Scientist: A phenylalanine sits on a helix of our target, phosphoglycolate phosphatase from Bacillota, near a strand whose backbone is open to pairing.

The target sequence is: MRKGCLFDLDGTLVNSLTDLALSTNEVLRNHQLPQHDISKYNHFVGNGIQKLMERALGQEHLDILDECLREFQVVYARRYLDHTQPYEGIMELIETLYDQGIKLSVVTNKPHDMAIQIVEHLFPNRFVSILGQQDAYPIKPNPESVHFALMAMKLSRQDCYFIGDSDVDIETGYRADMKTIGVSWGFRGRLELEEAGADYVVDEAMEIWRIINENWGE

The starting minibinder, 68 residues long, is: MTKVTVKRKGDVAELIAKNEDDGKEIRIYFRGLSPEELLEQAKEMYEELDPETGELTIDEDGFTIKVN

Computed backbone of the complex, before any changes:
Amino acid sequence: MRKGCLFDLDGTLVNSLTDLALSTNEVLRNHQLPQHDISKYNHFVGNGIQKLMERALGQEHLDILDECLREFQVVYARRYLDHTQPYEGIMELIETLYDQGIKLSVVTNKPHDMAIQIVEHLFPNRFVSILGQQDAYPIKPNPESVHFALMAMKLSRQDCYFIGDSDVDIETGYRADMKTIGVSWGFRGRLELEEAGADYVVDEAMEIWRIINENWGE
Amino acid sequence: MTKVTVKRKGDVAELIAKNEDDGKEIRIYFRGLSPEELLEQAKEMYEELDPETGELTIDEDGFTIKVN
């Protein structure tokens, strides 16, 4: 019986914090607005680029949001691979899951075309499908994108795990009636994942394989 | 009416389901699927989106299925 994994991208598979932060700060700097320490972006990222920019601008400057969003997309398009790399152990995990016949998909609030570019660059030939942010369905924690990912994988929700680093991901998996694995190494940390009710919380990537392997039997 | 198109280039493909009434579209990126597997994915997509009103089109290295 085949199993599947639906992964968030930013903060789960790849550490994109620096490139997102530097891109946002460049936009802020071009408007002569206060920049933020990179670590502050841990709390800005995860709910799509509109929310990222809203949080970085602050309520006082939301009147230029749309312009800043357009500029961000231009800036990020040239910066997105400057520092972005898989987290420790992720390459080994993806190879192990792939070799075991586990189907892999990405479900992310990152814009669809950027998600494709990052995944195909860093994990070529490993993921069956990629679903990024698009206008046709709401962003996570709405589970609509999960439905399409399950169709793409030809798997039932009971045979899959939703894997992510934030309460948005845990809530998405819950709304989709899927098992959830929270990863502590991402942007938010163990406490948020536990408070969101994750079925499992792991500190190292290969623990994900152990969970799936130990629950594979019927 | 929903139109489903598969655009394939080599080993990658994008399945595009477009609602002709409002112009909104869903795109799913695939890698490593055969033409037969892509056709199956496209058929499942339009069955999900109300196939009695959808149209399936696969262009370039693909195929077209239309539903009235």

How do they meet?

Colleague: That phenylalanine is F148. Every target residue we discuss is numbered above 100, and lower numbers are the binder's. The binder's third strand pairs with target V128 and I130, while its first helix lies against F148, M151 and A152. All structures and binding outcomes here are computed, and none is measured.

Scientist: Is I26L/E37D/Q41I expected to increase affinity?

Colleague: No, little change is expected. On the strand, L26 covers A136, Y137 and F148 as isoleucine does. On the helix, D37 gains a salt bridge to K154, but I41 cannot keep glutamine's hydrogen bond to the A152 backbone. Gains and losses may cancel, and we keep the start.

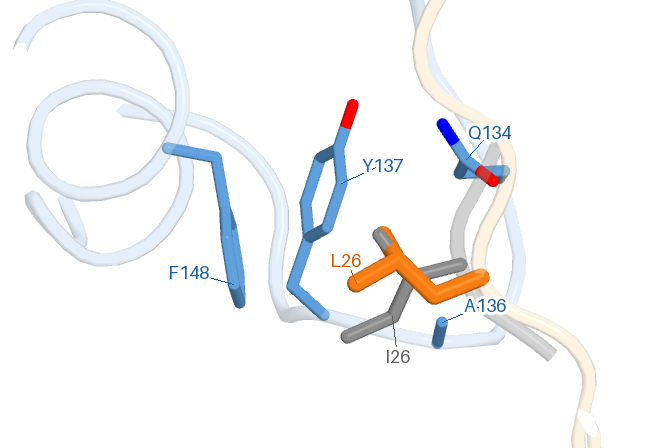
I26L near target A136, Y137 and F148, with the old side chain gray, the new one orange and target residues blue. Here and below, any dashes link polar atoms that lie close in one sampled model; some don't hold up in repeat predictions, and the text doesn't count them.

Scientist: Say whether F30V raises predicted binding.

Colleague: It does. The strand's phenylalanine rests against S129 and A152, whereas valine only grazes them. Q41 gains a hydrogen bond to the F148 backbone, although E40 and E44 lose their salt bridges to K154. Perhaps the smaller side chain lets the helix settle differently. This becomes the working design.

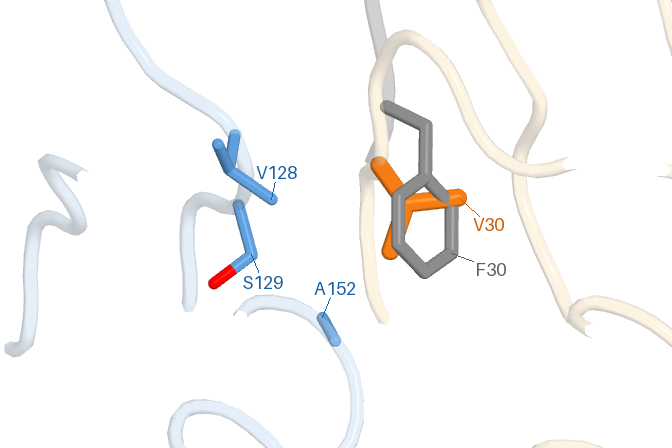
F30V with target V128, S129 and A152.

Scientist: Characterise the effect of I26L alone.

Colleague: Neutral: predicted binding is essentially unaltered. Here I26 touches only Y137, and leucine reaches A136 and F148 too. The wider contact brings no clear benefit, so isoleucine stays.

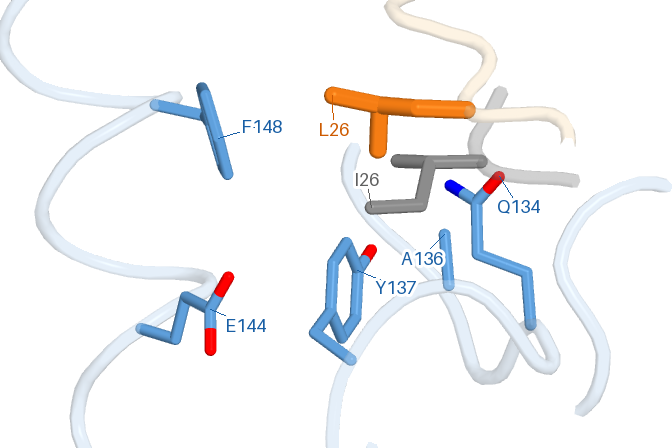
I26L with target A136, Y137 and F148.

Scientist: Is R27Y/V30F/L33W expected to strengthen binding?

Colleague: No, a large decrease is expected, and the model cannot place the binder reliably. Tyrosine removes the charge R27 pairs with D113, phenylalanine reverses the helpful replacement, and tryptophan enlarges a loop residue touching A152. Three aromatic rings may crowd the interface, but none can be blamed individually.

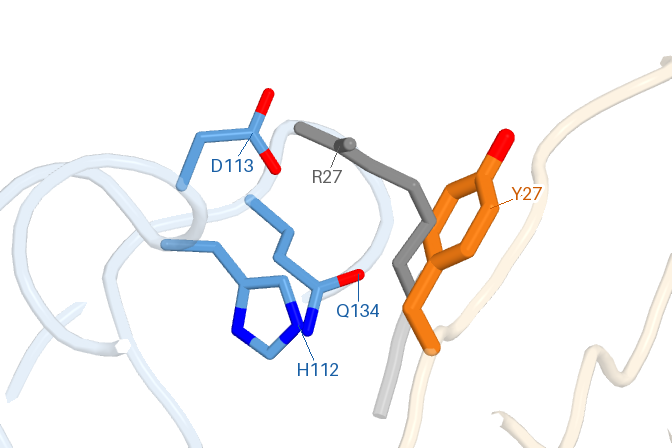
R27Y with target H112, D113 and Q134.

Scientist: Does I26L/Q41K/E48W raise binding?

Colleague: It doesn't; it lowers predicted binding. K41 hydrogen-bonds to the backbone of M151 instead of F148 and A152. W48 lies against H147 and F148, while M45 loses touch with F148. Since I26L alone is neutral, the helix replacements are the likelier cause.

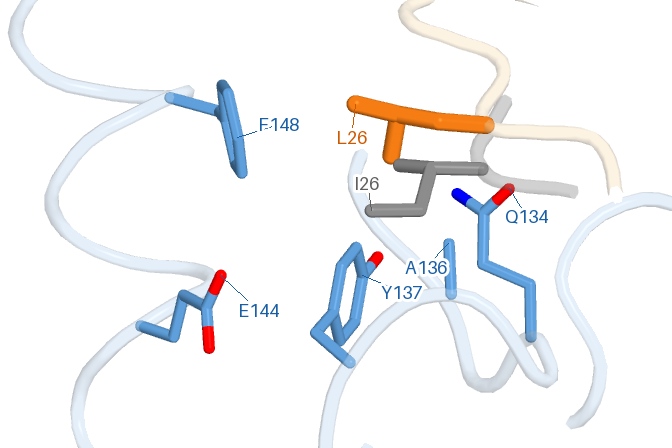
I26L with target Y137, E144 and F148.

Scientist: How would you characterise E14K/I26V/R31E?

Colleague: Strongly unfavourable in the prediction, with no dependable bound arrangement. Lysine on the second strand could suit nearby D113, and valine trims the side chain touching Y137. However, R31E puts a negative charge where arginine pairs with the acidic E120. Repulsion is plausible, though this variant doesn't isolate it.

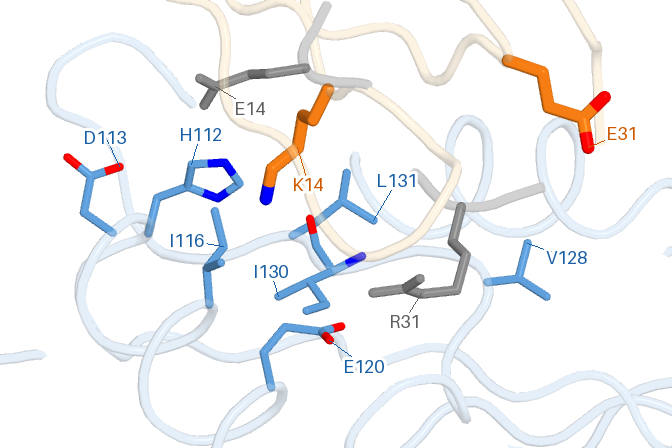
R31E and E14K, laid onto the earlier design's pose, with target H112, D113 and E120.

Scientist: Should we expect higher affinity from Y29F/V30I/R31Y?

Colleague: No, a large decrease is expected. F29 keeps tyrosine's contacts with I116, E120 and I130, and I30 just brushes V128. Y31 retains the backbone pairing but loses both the E120 salt bridge and the N125 hydrogen bond, which makes it the main suspect.

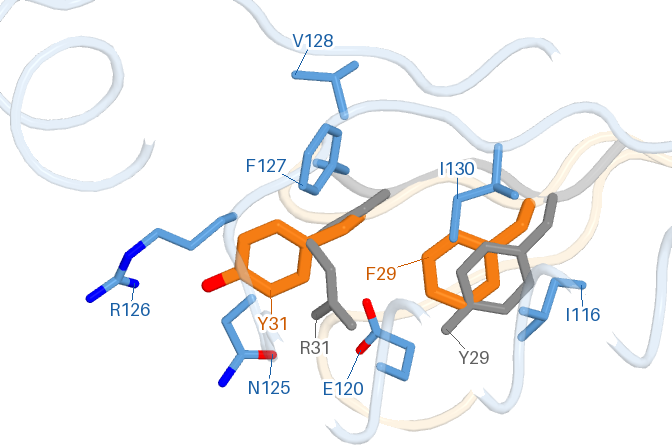
Y29F and R31Y with target I116, E120, N125 and I130.

Scientist: Say whether K24I helps.

Colleague: It doesn't; predicted binding falls. Both side chains touch A136 from the third strand, and the variant even gains contacts elsewhere. The contacts don't explain this loss.

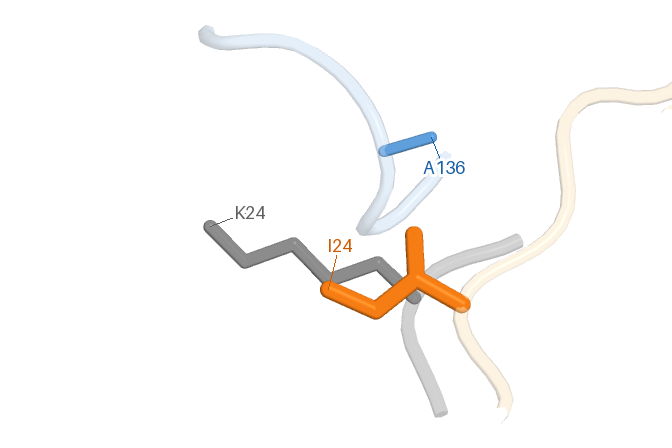
K24I with target A136.

Scientist: Characterise the effect of R27K.

Colleague: Favourable: modelled binding improves. Lysine gives up the D113 salt bridge, keeps the H112 contact and the backbone hydrogen bond to Q134, and now also lies against Q134. Its slimmer tip may fit better there, so a salt bridge isn't automatically worth preserving. K27 joins the working design.

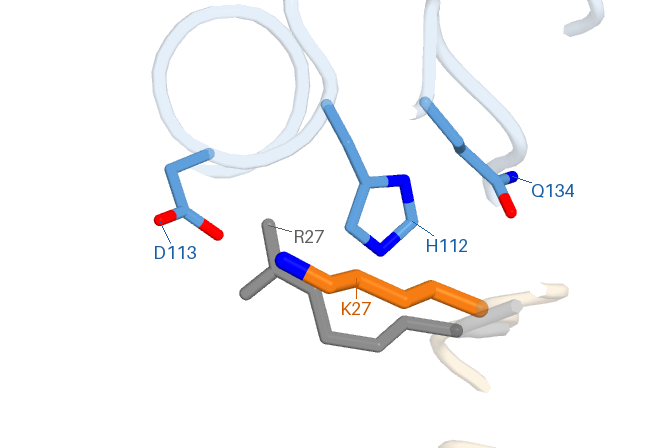
R27K with target H112, D113 and Q134.

Scientist: Is K27G/R31N/E44D expected to increase affinity?

Colleague: No, a decrease is expected. Glycine keeps the backbone bond but has no side chain to lay against H112 and Q134. N31 still hydrogen-bonds to N125 but loses the E120 salt bridge, and D44 on the helix no longer reaches F148. All three shortenings could contribute.

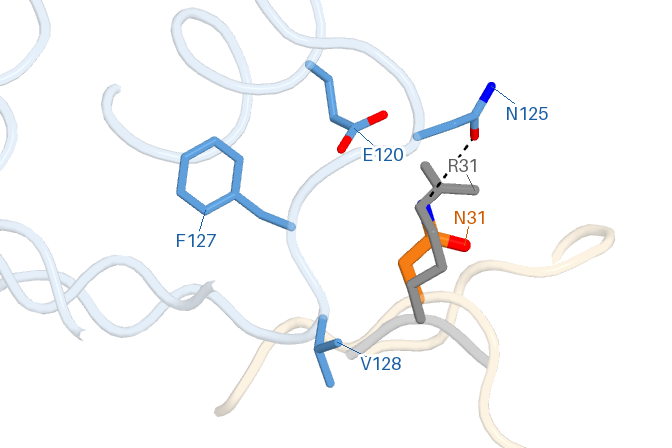
R31N with target E120, N125 and V128.

Scientist: Does E44A raise binding?

Colleague: It doesn't; predicted binding is flat. Glutamate hydrogen-bonds to H147 and touches F148 and M151, while alanine keeps only M151. Those extra contacts appear dispensable, but with no gain, the working design stays as it is.

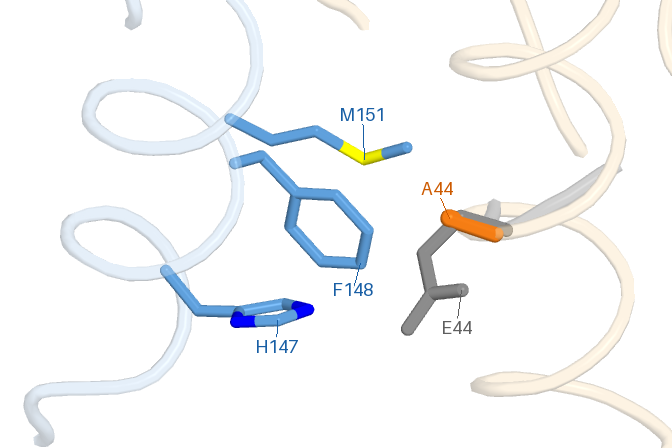
E44A with target H147, F148 and M151.

Scientist: What is the effect of R31M?

Colleague: Very unfavourable: predicted binding suffers badly. Methionine preserves the V128 backbone pairing and still touches N125, but it offers neither a charge for E120 nor a hydrogen bond for N125. This single replacement suggests that arginine's charged tip matters, consistent with the losses in variants carrying glutamate, tyrosine or asparagine here.

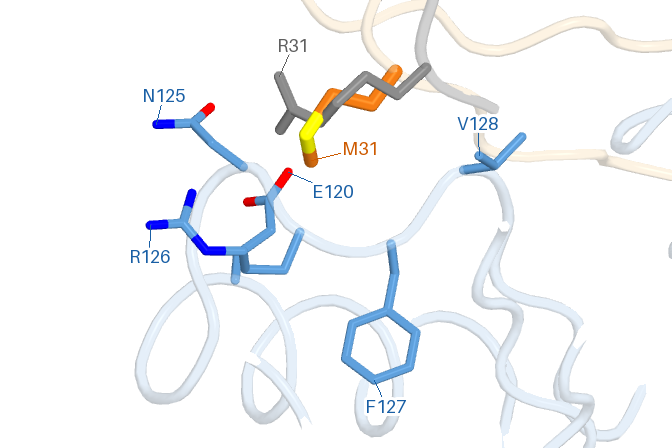
R31M with target E120, N125 and V128.

Scientist: Is Y29F/E37D/E44A expected to increase affinity?

Colleague: Yes, an increase is expected. F29 drops the hydroxyl yet keeps its contacts with I116, E120 and I130. D37 holds the K154 salt bridge with a shorter side chain, and A44 touches M151. Elsewhere, E25 gains a backbone hydrogen bond with D135, and E48 bonds to Y137, suggesting a better seated strand and helix. The credit belongs to the combination, and all three enter the working design.

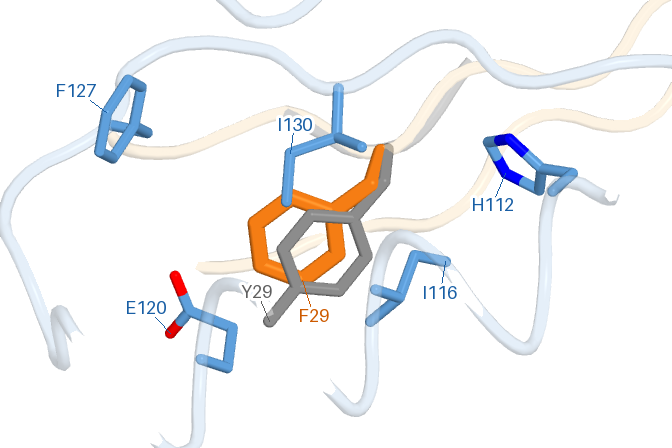
Y29F with target I116, E120 and I130.

Scientist: Say whether N19R/E40A/E48V raises binding.

Colleague: It doesn't; the prediction is lower. Position 19 on the second strand makes no steady contact either way, and position 40 only skims M151. V48 keeps F148 but loses the hydrogen bond and packing with Y137, which may outweigh removing a negative charge near E144. The E25 backbone bond also disappears.

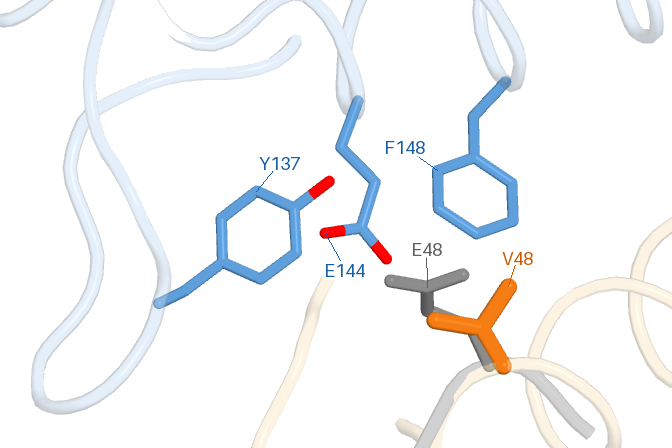
E48V with target Y137, E144 and F148.

Scientist: Characterise the effect of I28V.

Colleague: Unfavourable: computed binding weakens. Isoleucine reaches from the strand to S129, L131 and F148. Valine, one carbon smaller, loses S129, and the E25 bond to D135 goes too. Valine probably underfills this largely hydrophobic spot.

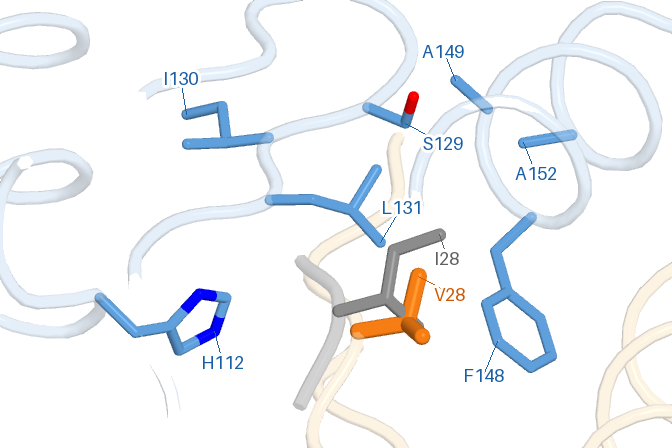
I28V with target S129, L131 and F148.

Scientist: Is I26L/I28F/F29Y expected to increase affinity?

Colleague: No, a decrease is expected. F28 adds contact with A152, L26 loses F148, and Y29 has the same partners as phenylalanine. The hydrogen bonds from E14 to H112 and E25 to D135 vanish. The ring at 28 may displace the strand, though its effect isn't isolated.

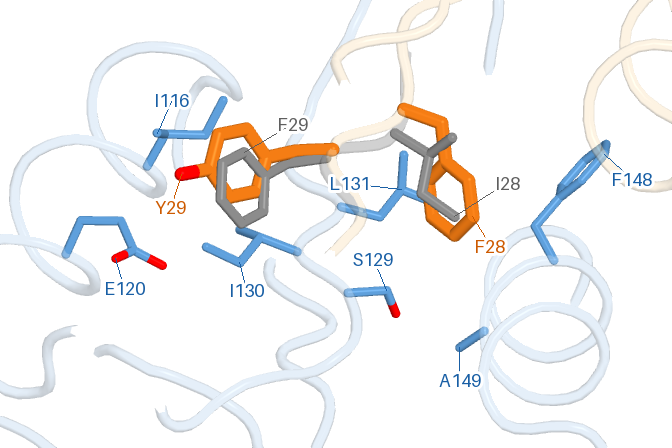
F29Y and I28F with target I116, E120, L131 and F148.

Scientist: Which design comes out best overall?

Colleague: The one carrying R27K/Y29F/F30V/E37D/E44A. It has a confidently modelled interface and is predicted to bind far better than the start.

Its sequence is: MTKVTVKRKGDVAELIAKNEDDGKEIKIFVRGLSPEDLLEQAKAMYEELDPETGELTIDEDGFTIKVN

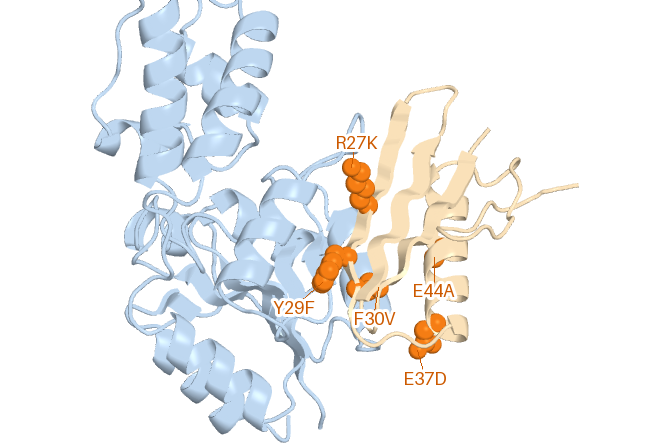
The final complex, with the target pale blue, the binder pale orange and side chains that differ from the start as orange spheres.

Scientist: What does this target want from a binder?

Colleague: The predictions favour a strand whose backbone bonds to V128, I130, Q134 and D135. The clearest side-chain requirement is arginine at 31, facing E120 and N125. They also favour lysine at 27 against H112 and Q134, isoleucine at 28 against L131 and F148, and valine over phenylalanine at 30. Position 29 keeps an aromatic ring against I116, and 26 accepts isoleucine or leucine.

On the helix, the best model has an acid at 37 for K154, glutamine at 41 for the F148 backbone and glutamate at 48 for Y137, though none is tested alone. Alanine suffices at 44. The predictions argue against removing the charge at 31, shrinking 28, putting isoleucine at 24, or adding several bulky rings together.